Recognition of a CinA C-terminal domain by a nanobody

A surface of small residues, leucines and accessible backbone poses a particular chemical problem: it offers few charges to pair with, so a binder must combine nonpolar fit with well-aligned hydrogen bonds. The site here lies on a CinA C-terminal domain-containing protein from unclassified Candidatus Omnitrophota.

Target sequence: MLKEKKALEILSKRGLTLAIAESCTGGELANRITNIPGSSQVFLLGIIAYSNQAKNRLLKIPKSVIQAKGAVSYETVKLLAVNIAKLSGAAIGMAITGIAGPTGGSKAKPIGTVLIALASDKKAIAQIFHFSGNRLQIKRMASEKALDMLLKFIG

Starting nanobody: DVQLVESGGGLVQAGGSLRLSCAASGFIFDLALMYWGRQAPGKGREWVSGINRNGSRTAYASSVKGRFTISRDNAKNTLYLQMNNLKPEDTALYYCVKPKRNYVGIIPPSEGEAYWGQGTQVTVSS

This is the structural model for those sequences.
Amino acid sequence: MLKEKKALEILSKRGLTLAIAESCTGGELANRITNIPGSSQVFLLGIIAYSNQAKNRLLKIPKSVIQAKGAVSYETVKLLAVNIAKLSGAAIGMAITGIAGPTGGSKAKPIGTVLIALASDKKAIAQIFHFSGNRLQIKRMASEKALDMLLKFIG
Amino acid sequence: DVQLVESGGGLVQAGGSLRLSCAASGFIFDLALMYWGRQAPGKGREWVSGINRNGSRTAYASSVKGRFTISRDNAKNTLYLQMNNLKPEDTALYYCVKPKRNYVGIIPPSEGEAYWGQGTQVTVSS
């Protein structure tokens, strides 16, 4: 069974709704969710917050947090997850930010660094991942890992 | 900020009808479950009716089922309650209610897990 189908079945059975903020994955995670018929009953909203300005203006991420910690950080990705849930009213918010390459990496945050967060009314979690590969492989692995995290969060 | 402004209350004789409206702002209305609640004098708040995001499913308290009809107009960001065959026991302050979190089913939120409007008074005389 596809991970996205399993996740939607569990969300539906538990009566939970989902919203997603993406950056480096460019909509790939939301696309996988929406490939499953009936996903609109559970999946409320996706935003591709592809710039720092979009994160600030659409998802209310403080400029100071982005300036101090960066867009690819525990602080930023947690706020993205919390705030996409708040904006949409979804029971669960999920966010991904990262560096897919071939440029944009640093010694502290090399290419393939991805932060993924989940938030509900009870808790918010974030995890850092370090993927290897080209741009498209990193995007695909990030989307796949986000589904793994979602399944564990709701499991 | 979430704003819920109720209107349409008033004094009505038993057996009469009223239509309540709730103008909603500060959130994406057509993504929200919406509810009506009420509070009779000297009593706690109780749930009256709920409606899902697209209006395809509704739920009612047993005391109002068959007499009240909840509806919504998502283009106008407005929630409605049509109240027919009103009884003195329907006398209450009626609230528009938005849950803080949207769930798939129409499950009334606990009082602290929702935004409540200021209310509109409905008084049903004998």

Numbering runs sequentially along each chain rather than following an antibody scheme. The structures and the effects on binding are all computed, not measured, and may be mistaken.

Of the nanobody's three binding loops, CDR1 initially places Leu31 against target Ser88, CDR2 extends Arg53 to target Ser40, and CDR3 lays residues 101 to 104 along the target segments Gly15 to Thr17 and Ser88 to Ala91. Each trial mutates the incumbent, the best nanobody so far, and is judged against it.

Trial 1. Isoleucine 28 to asparagine with arginine 101 to lysine is predicted to be severely damaging. Ile28 only grazes target Leu87, whereas Arg101 hydrogen-bonds to the backbone of target Ala90 and Ala91. Lysine keeps the charge but may not reproduce those bonds. The variant cannot be placed reliably on the target, and neither mutation can be blamed alone.

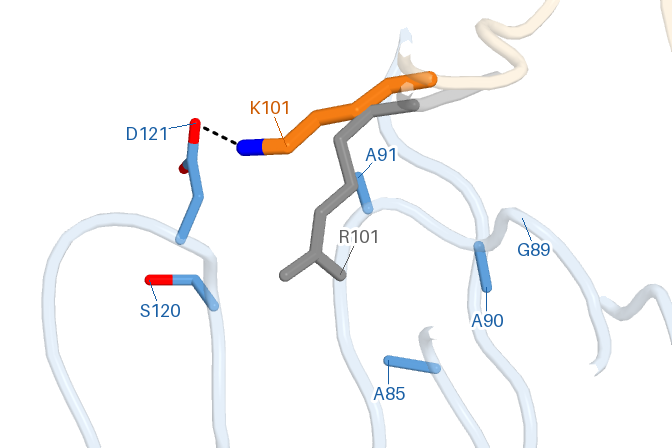
Arginine 101 to lysine near target Ala90, Ala91 and Asp121, with the old side chain gray, the new orange and target residues blue. Each close-up shows one of several predicted models, with close polar atoms joined by dashes; the description keeps to bonds found in a majority of the models.

Trial 2. With tyrosine 103 to threonine and valine 104 to methionine, predicted affinity decreases sharply. Tyr103 covers target Gly15, Leu16 and Ala91, and Val104 pairs backbone to backbone with Gly15. No dependable complex emerges. Threonine may be too small to replace the ring, or methionine may disturb the pairing.

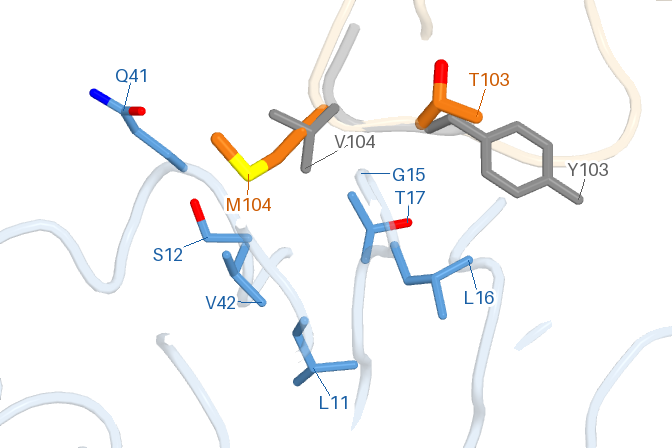
Tyrosine 103 to threonine and valine 104 to methionine near target Gly15, Leu16 and Thr17.

Trial 3. Arginine 53 to leucine with arginine 101 to isoleucine decreases predicted affinity. Both arginines donate hydrogen bonds to the target backbone, Arg53 at Ser40 and Arg101 at Ala90 and Ala91. Hydrocarbon side chains cannot do this, and the variant's position is too uncertain to reveal any compensating contact.

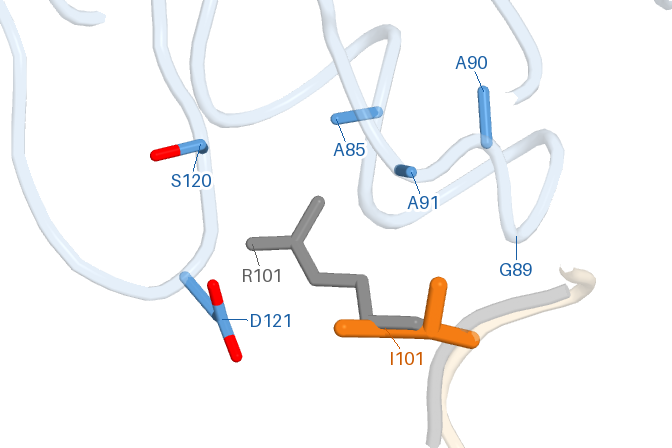
Arginine 101 to isoleucine beside target Ala90, Ala91 and Asp121.

Trial 4. Arginine 101 to valine is predicted to be advantageous. Valine still rests on target Ala91 but gives up arginine's hydrogen bonds and its contact with target Asp121. Elsewhere, Leu31 gains contact with target Leu44, while Asn102 loses a side-chain bond to target Gly89 and Tyr103 its packing against target Gly15. A compact nonpolar residue may let the interface settle more favorably. The Val101 design becomes the incumbent.

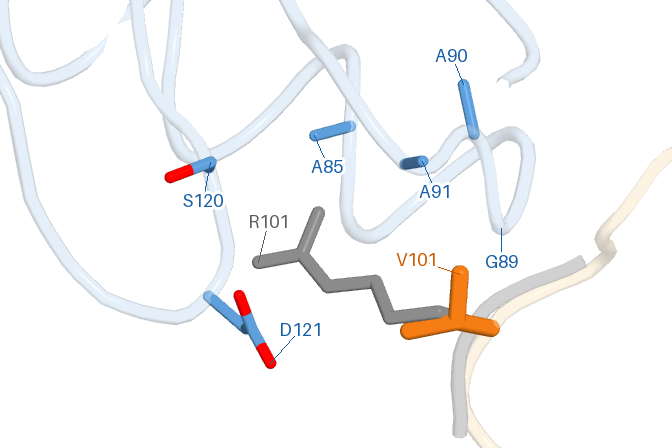
Arginine 101 to valine beside target Ala90, Ala91 and Asp121.

Trial 5. Arginine 53 to glutamate and valine 101 to isoleucine bring a large decrease in predicted affinity. In the incumbent, Arg53 bonds to the backbone of target Ser40 and Gln41, and Val101 touches target Ala91. The variant has no trustworthy placement. Glutamate probably suits backbone carbonyls poorly, although the bulkier isoleucine may also contribute.

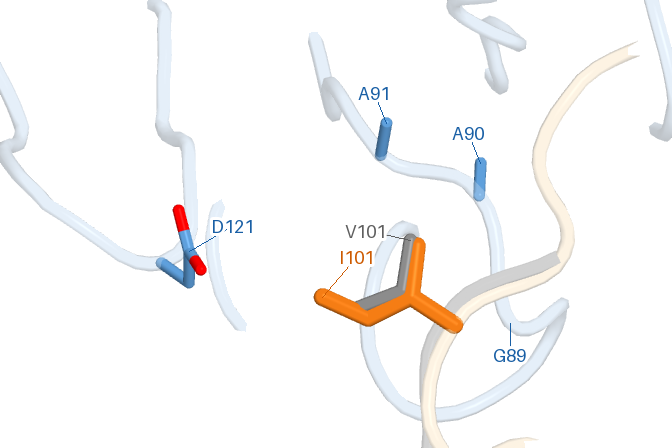
Valine 101 to isoleucine near target Ala91 and Asp121.

Trial 6. Combining isoleucine 28 to leucine with arginine 53 to glycine is predicted to be highly damaging. Leu28 packs against target Leu87, as the incumbent's Ile28 does. Gly53, however, keeps none of arginine's contacts with target Ser40, Gln41 and Leu44, and Leu31 also parts from Leu44. Position 53 is the likelier cause, though it is not tested alone.

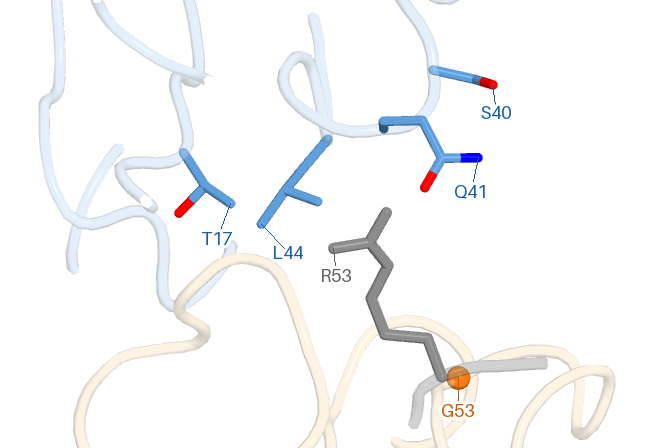
Arginine 53 to glycine near target Ser40, Gln41 and Leu44.

Trial 7. After leucine 31 to asparagine and asparagine 102 to leucine, predicted affinity decreases steeply. Leu31 lies against target Leu44 and Ser88, while the Asn102 side chain bonds to the Ser88 backbone. The exchange yields no clear binding mode, plausibly because it puts an amide at a packing site and a hydrocarbon at a hydrogen-bonding site.

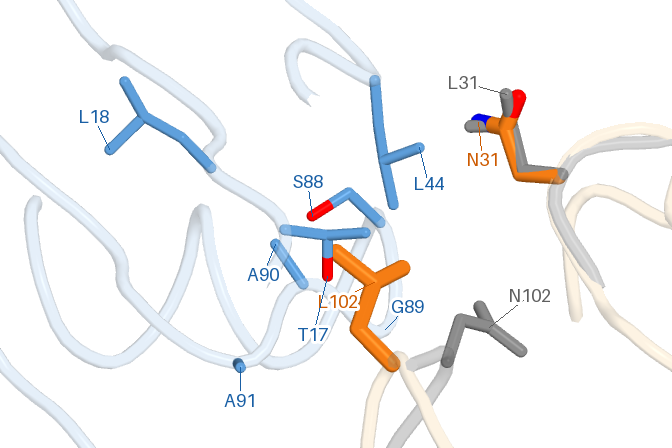
Leucine 31 to asparagine and asparagine 102 to leucine, overlaid on the earlier pose near target Leu44, Ser88 and Gly89.

Trial 8. Leucine 31 to aspartate is predicted to be very damaging. The packing against target Leu44 and Ser88 gives way to an unresolved arrangement. A likely reason is the cost of stripping water from a carboxylate beside a leucine.

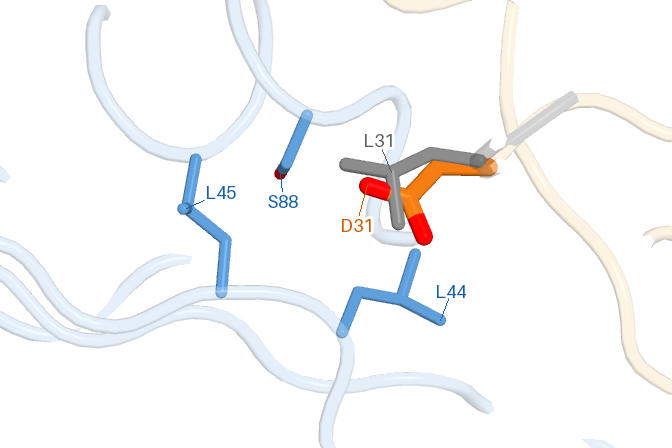
Leucine 31 to aspartate, overlaid on the earlier pose near target Leu44, Leu45 and Ser88.

Trial 9. Changing leucine 31 to methionine greatly decreases predicted affinity. Although methionine is nonpolar, the complex is again poorly defined. Hydrophobicity alone therefore seems insufficient against target Leu44 and Ser88, and leucine's branched shape may matter.

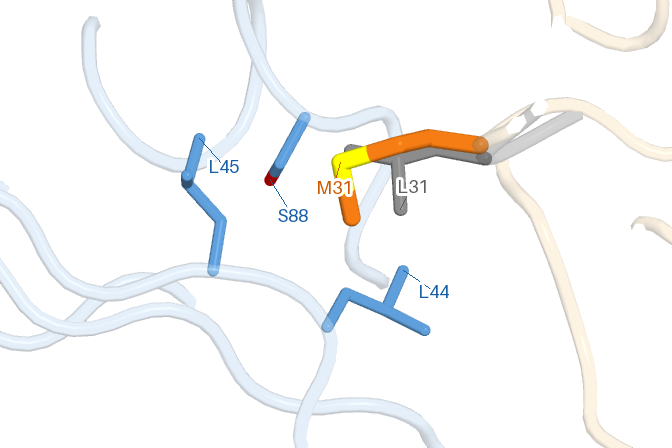
Leucine 31 to methionine beside target Leu44, Leu45 and Ser88.

Trial 10. Asparagine 102 to methionine with valine 104 to proline is predicted to be severely damaging. The backbone of Asn102 bonds to target Thr17 and Gly89, and that of Val104 to target Gly15. Proline lacks an amide hydrogen and restricts the chain, so it could upset this pattern, but no reliable structure separates its effect from methionine's.

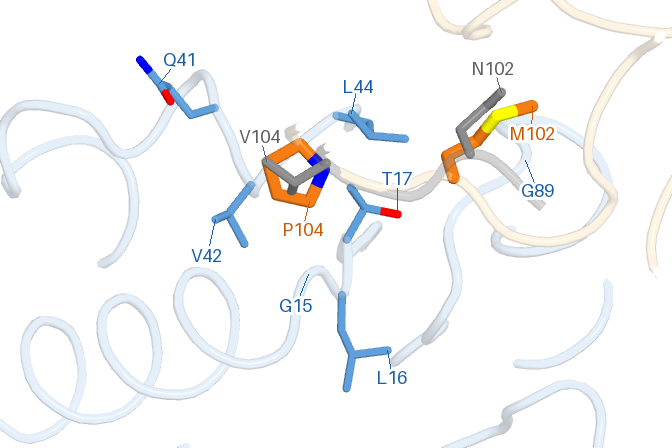
Asparagine 102 to methionine and valine 104 to proline near target Gly15, Thr17 and Gly89.

Trial 11. With valine 104 to glycine and glycine 112 to aspartate, predicted affinity decreases markedly. The first mutation removes a side chain beside target Gly15; the second adds charge at a position with no persistent target contact. The variant's placement is uncertain, and either change could contribute.

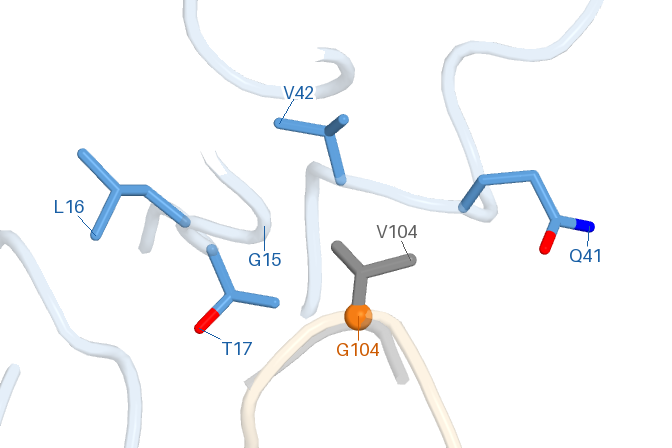
Valine 104 to glycine near target Gly15, Leu16 and Val42.

Trial 12. On its own, valine 104 to glycine is predicted to be highly damaging, so the preceding loss does not require Asp112. Glycine could in principle keep the backbone bond to target Gly15, yet no convincing complex forms. Valine's side chain presumably supplies packing and holds the backbone extended.

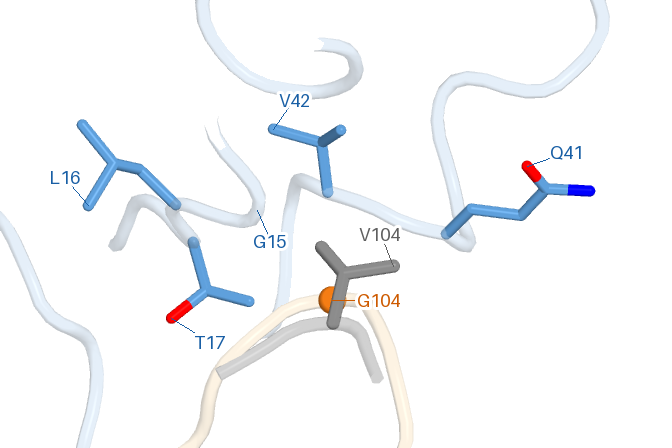
Valine 104 to glycine beside target Gly15, Thr17 and Gln41.

Trial 13. Valine 101 to phenylalanine causes a large decrease in predicted affinity. Valine's contact with target Ala91 is replaced by no well-defined interface. The rigid ring may not fit where compact valine sits and where flexible arginine can be accommodated.

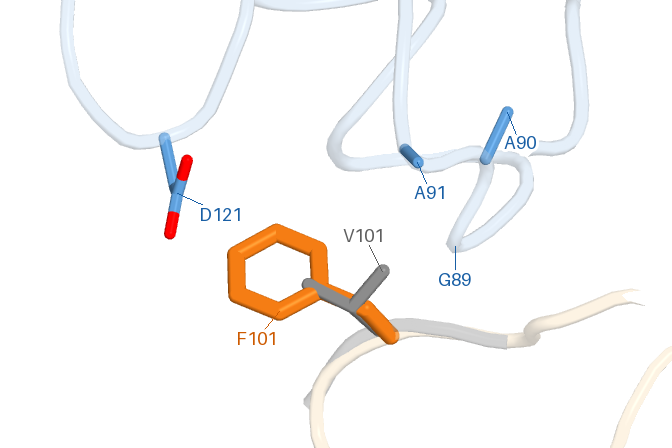
Valine 101 to phenylalanine near target Ala90, Ala91 and Asp121.

Trial 14. Together, leucine 31 to glycine and arginine 53 to valine are predicted to be very damaging. Both original residues touch target Leu44, and Arg53 also bonds to target Ser40 and Gln41. Shortening both probably strips away much of the support outside CDR3, and the nanobody finds no assured orientation.

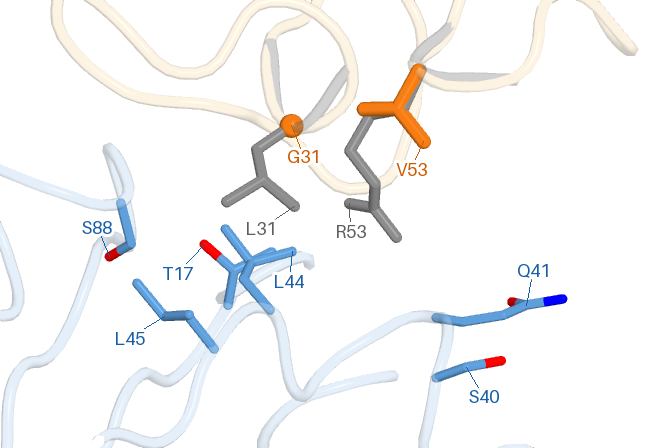
Leucine 31 to glycine and arginine 53 to valine, overlaid on the earlier pose near target Ser40, Leu44 and Ser88.

Trial 15. With valine 104 to isoleucine and glycine 105 to arginine, predicted affinity increases. Ile104 keeps the bond and packing at target Gly15 and also reaches target Leu16, Gln41 and Val42. Arg105 brushes target Ser12 through Gly15, where glycine makes no lasting contact. Fuller packing by a still beta-branched residue is a plausible cause, but the mutations are not separated. Both pass into the new incumbent.

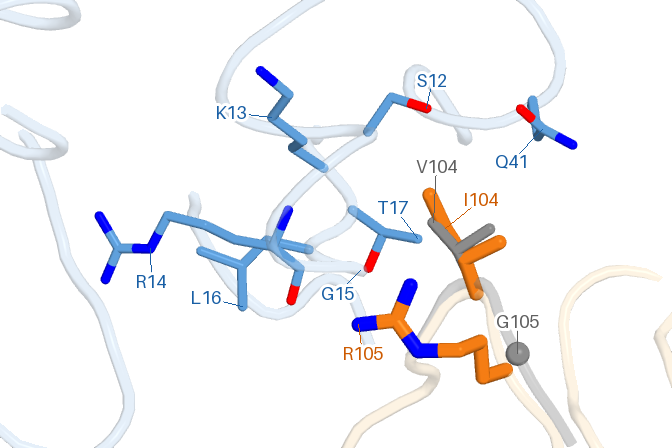
Valine 104 to isoleucine and glycine 105 to arginine near target Ser12, Gly15, Leu16 and Gln41.

Trial 16. Asparagine 102 to aspartate with isoleucine 104 to valine is predicted to be severely damaging. The backbone bonds of both positions survive, but Asp102 lacks asparagine's bond to target Ser88 and its packing against target Gly89. Val104 falls short of target Leu16, Gln41 and Val42, and Arg53 loses its bond to target Ser40. Reduced packing and a negative charge near carbonyl oxygens may both count.

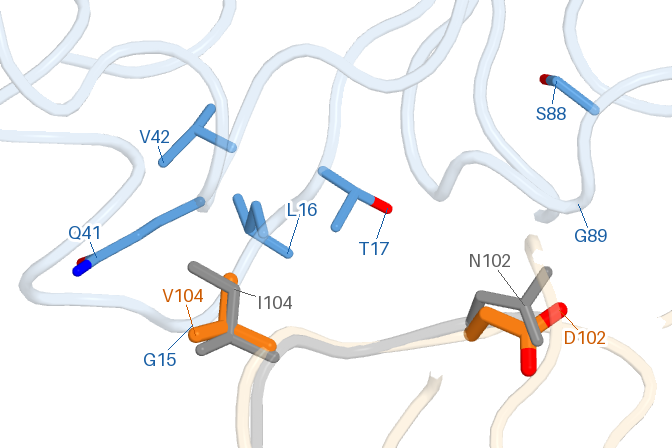
Asparagine 102 to aspartate and isoleucine 104 to valine near target Leu16, Val42, Ser88 and Gly89.

Trial 17. Valine 101 to methionine and asparagine 102 to tyrosine sharply decrease predicted affinity. The original residues lie against target Ala91 and Gly89, respectively. Larger side chains may hold the two backbones apart, although the modelled complex is too doubtful to show this.

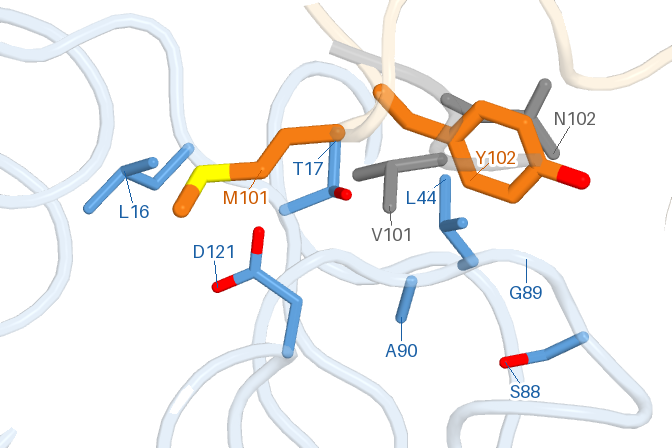
Valine 101 to methionine and asparagine 102 to tyrosine near target Thr17, Gly89 and Ala90.

Trial 18. Arginine 57 to lysine with asparagine 102 to serine is predicted to be advantageous. Arg57 only skims target Gln41, and Lys57 makes no consistent contact. Ser102 retains the backbone bonds to target Thr17 and Gly89, while giving up the bond to target Ser88 and the packing against Gly89. Those interactions thus appear dispensable, but the contacts do not explain the gain. Both mutations are kept.

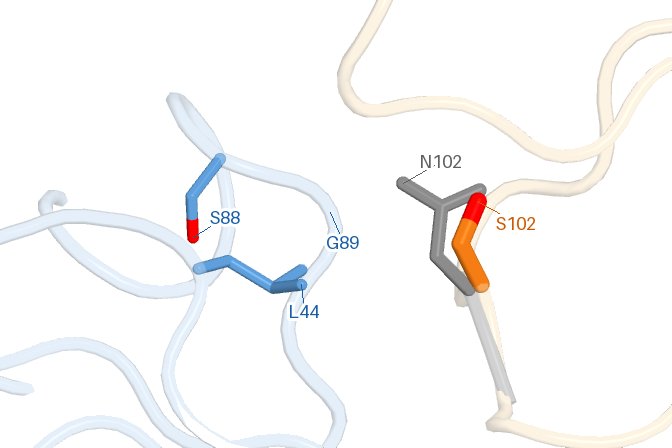
Asparagine 102 to serine near target Leu44, Ser88 and Gly89.

The design from trial 18 is the best overall, with predicted affinity far above that of the start. It carries Lys57, Val101, Ser102, Ile104 and Arg105, and its interface is modelled with confidence.

Final nanobody: DVQLVESGGGLVQAGGSLRLSCAASGFIFDLALMYWGRQAPGKGREWVSGINRNGSKTAYASSVKGRFTISRDNAKNTLYLQMNNLKPEDTALYYCVKPKVSYIRIIPPSEGEAYWGQGTQVTVSS

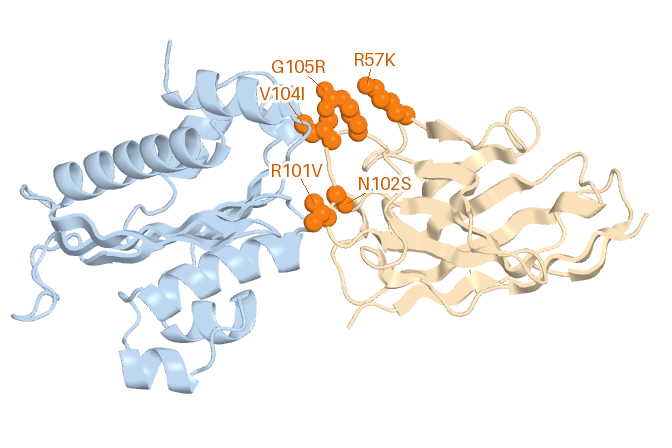
The final complex, with the target pale blue, the nanobody pale orange and side chains that differ from the start as orange spheres.

For this target, the predictions favor a CDR3 that hydrogen-bonds through its own backbone, from position 102 to target Thr17 and Gly89 and from position 104 to target Gly15. The preferred side chains are compact valine at 101 against target Ala91, a small neutral polar residue at 102, tyrosine at 103 over target Leu16 and Ala91, and isoleucine at 104 reaching target Leu16, Gln41 and Val42. In the final model, Arg105 adds a bond to the backbone of target Ser12.

Outside CDR3, they favor Ile28 against target Leu87, branched Leu31 against target Leu44 and Ser88, and Arg53 donating hydrogen bonds to the backbone of target Ser40 and Gln41. Single mutations argue for avoiding aspartate or methionine at 31, phenylalanine at 101 and glycine at 104. Paired mutations argue, less directly, against replacing Arg53 or Tyr103, against bulk or negative charge at 102, and against proline at 104.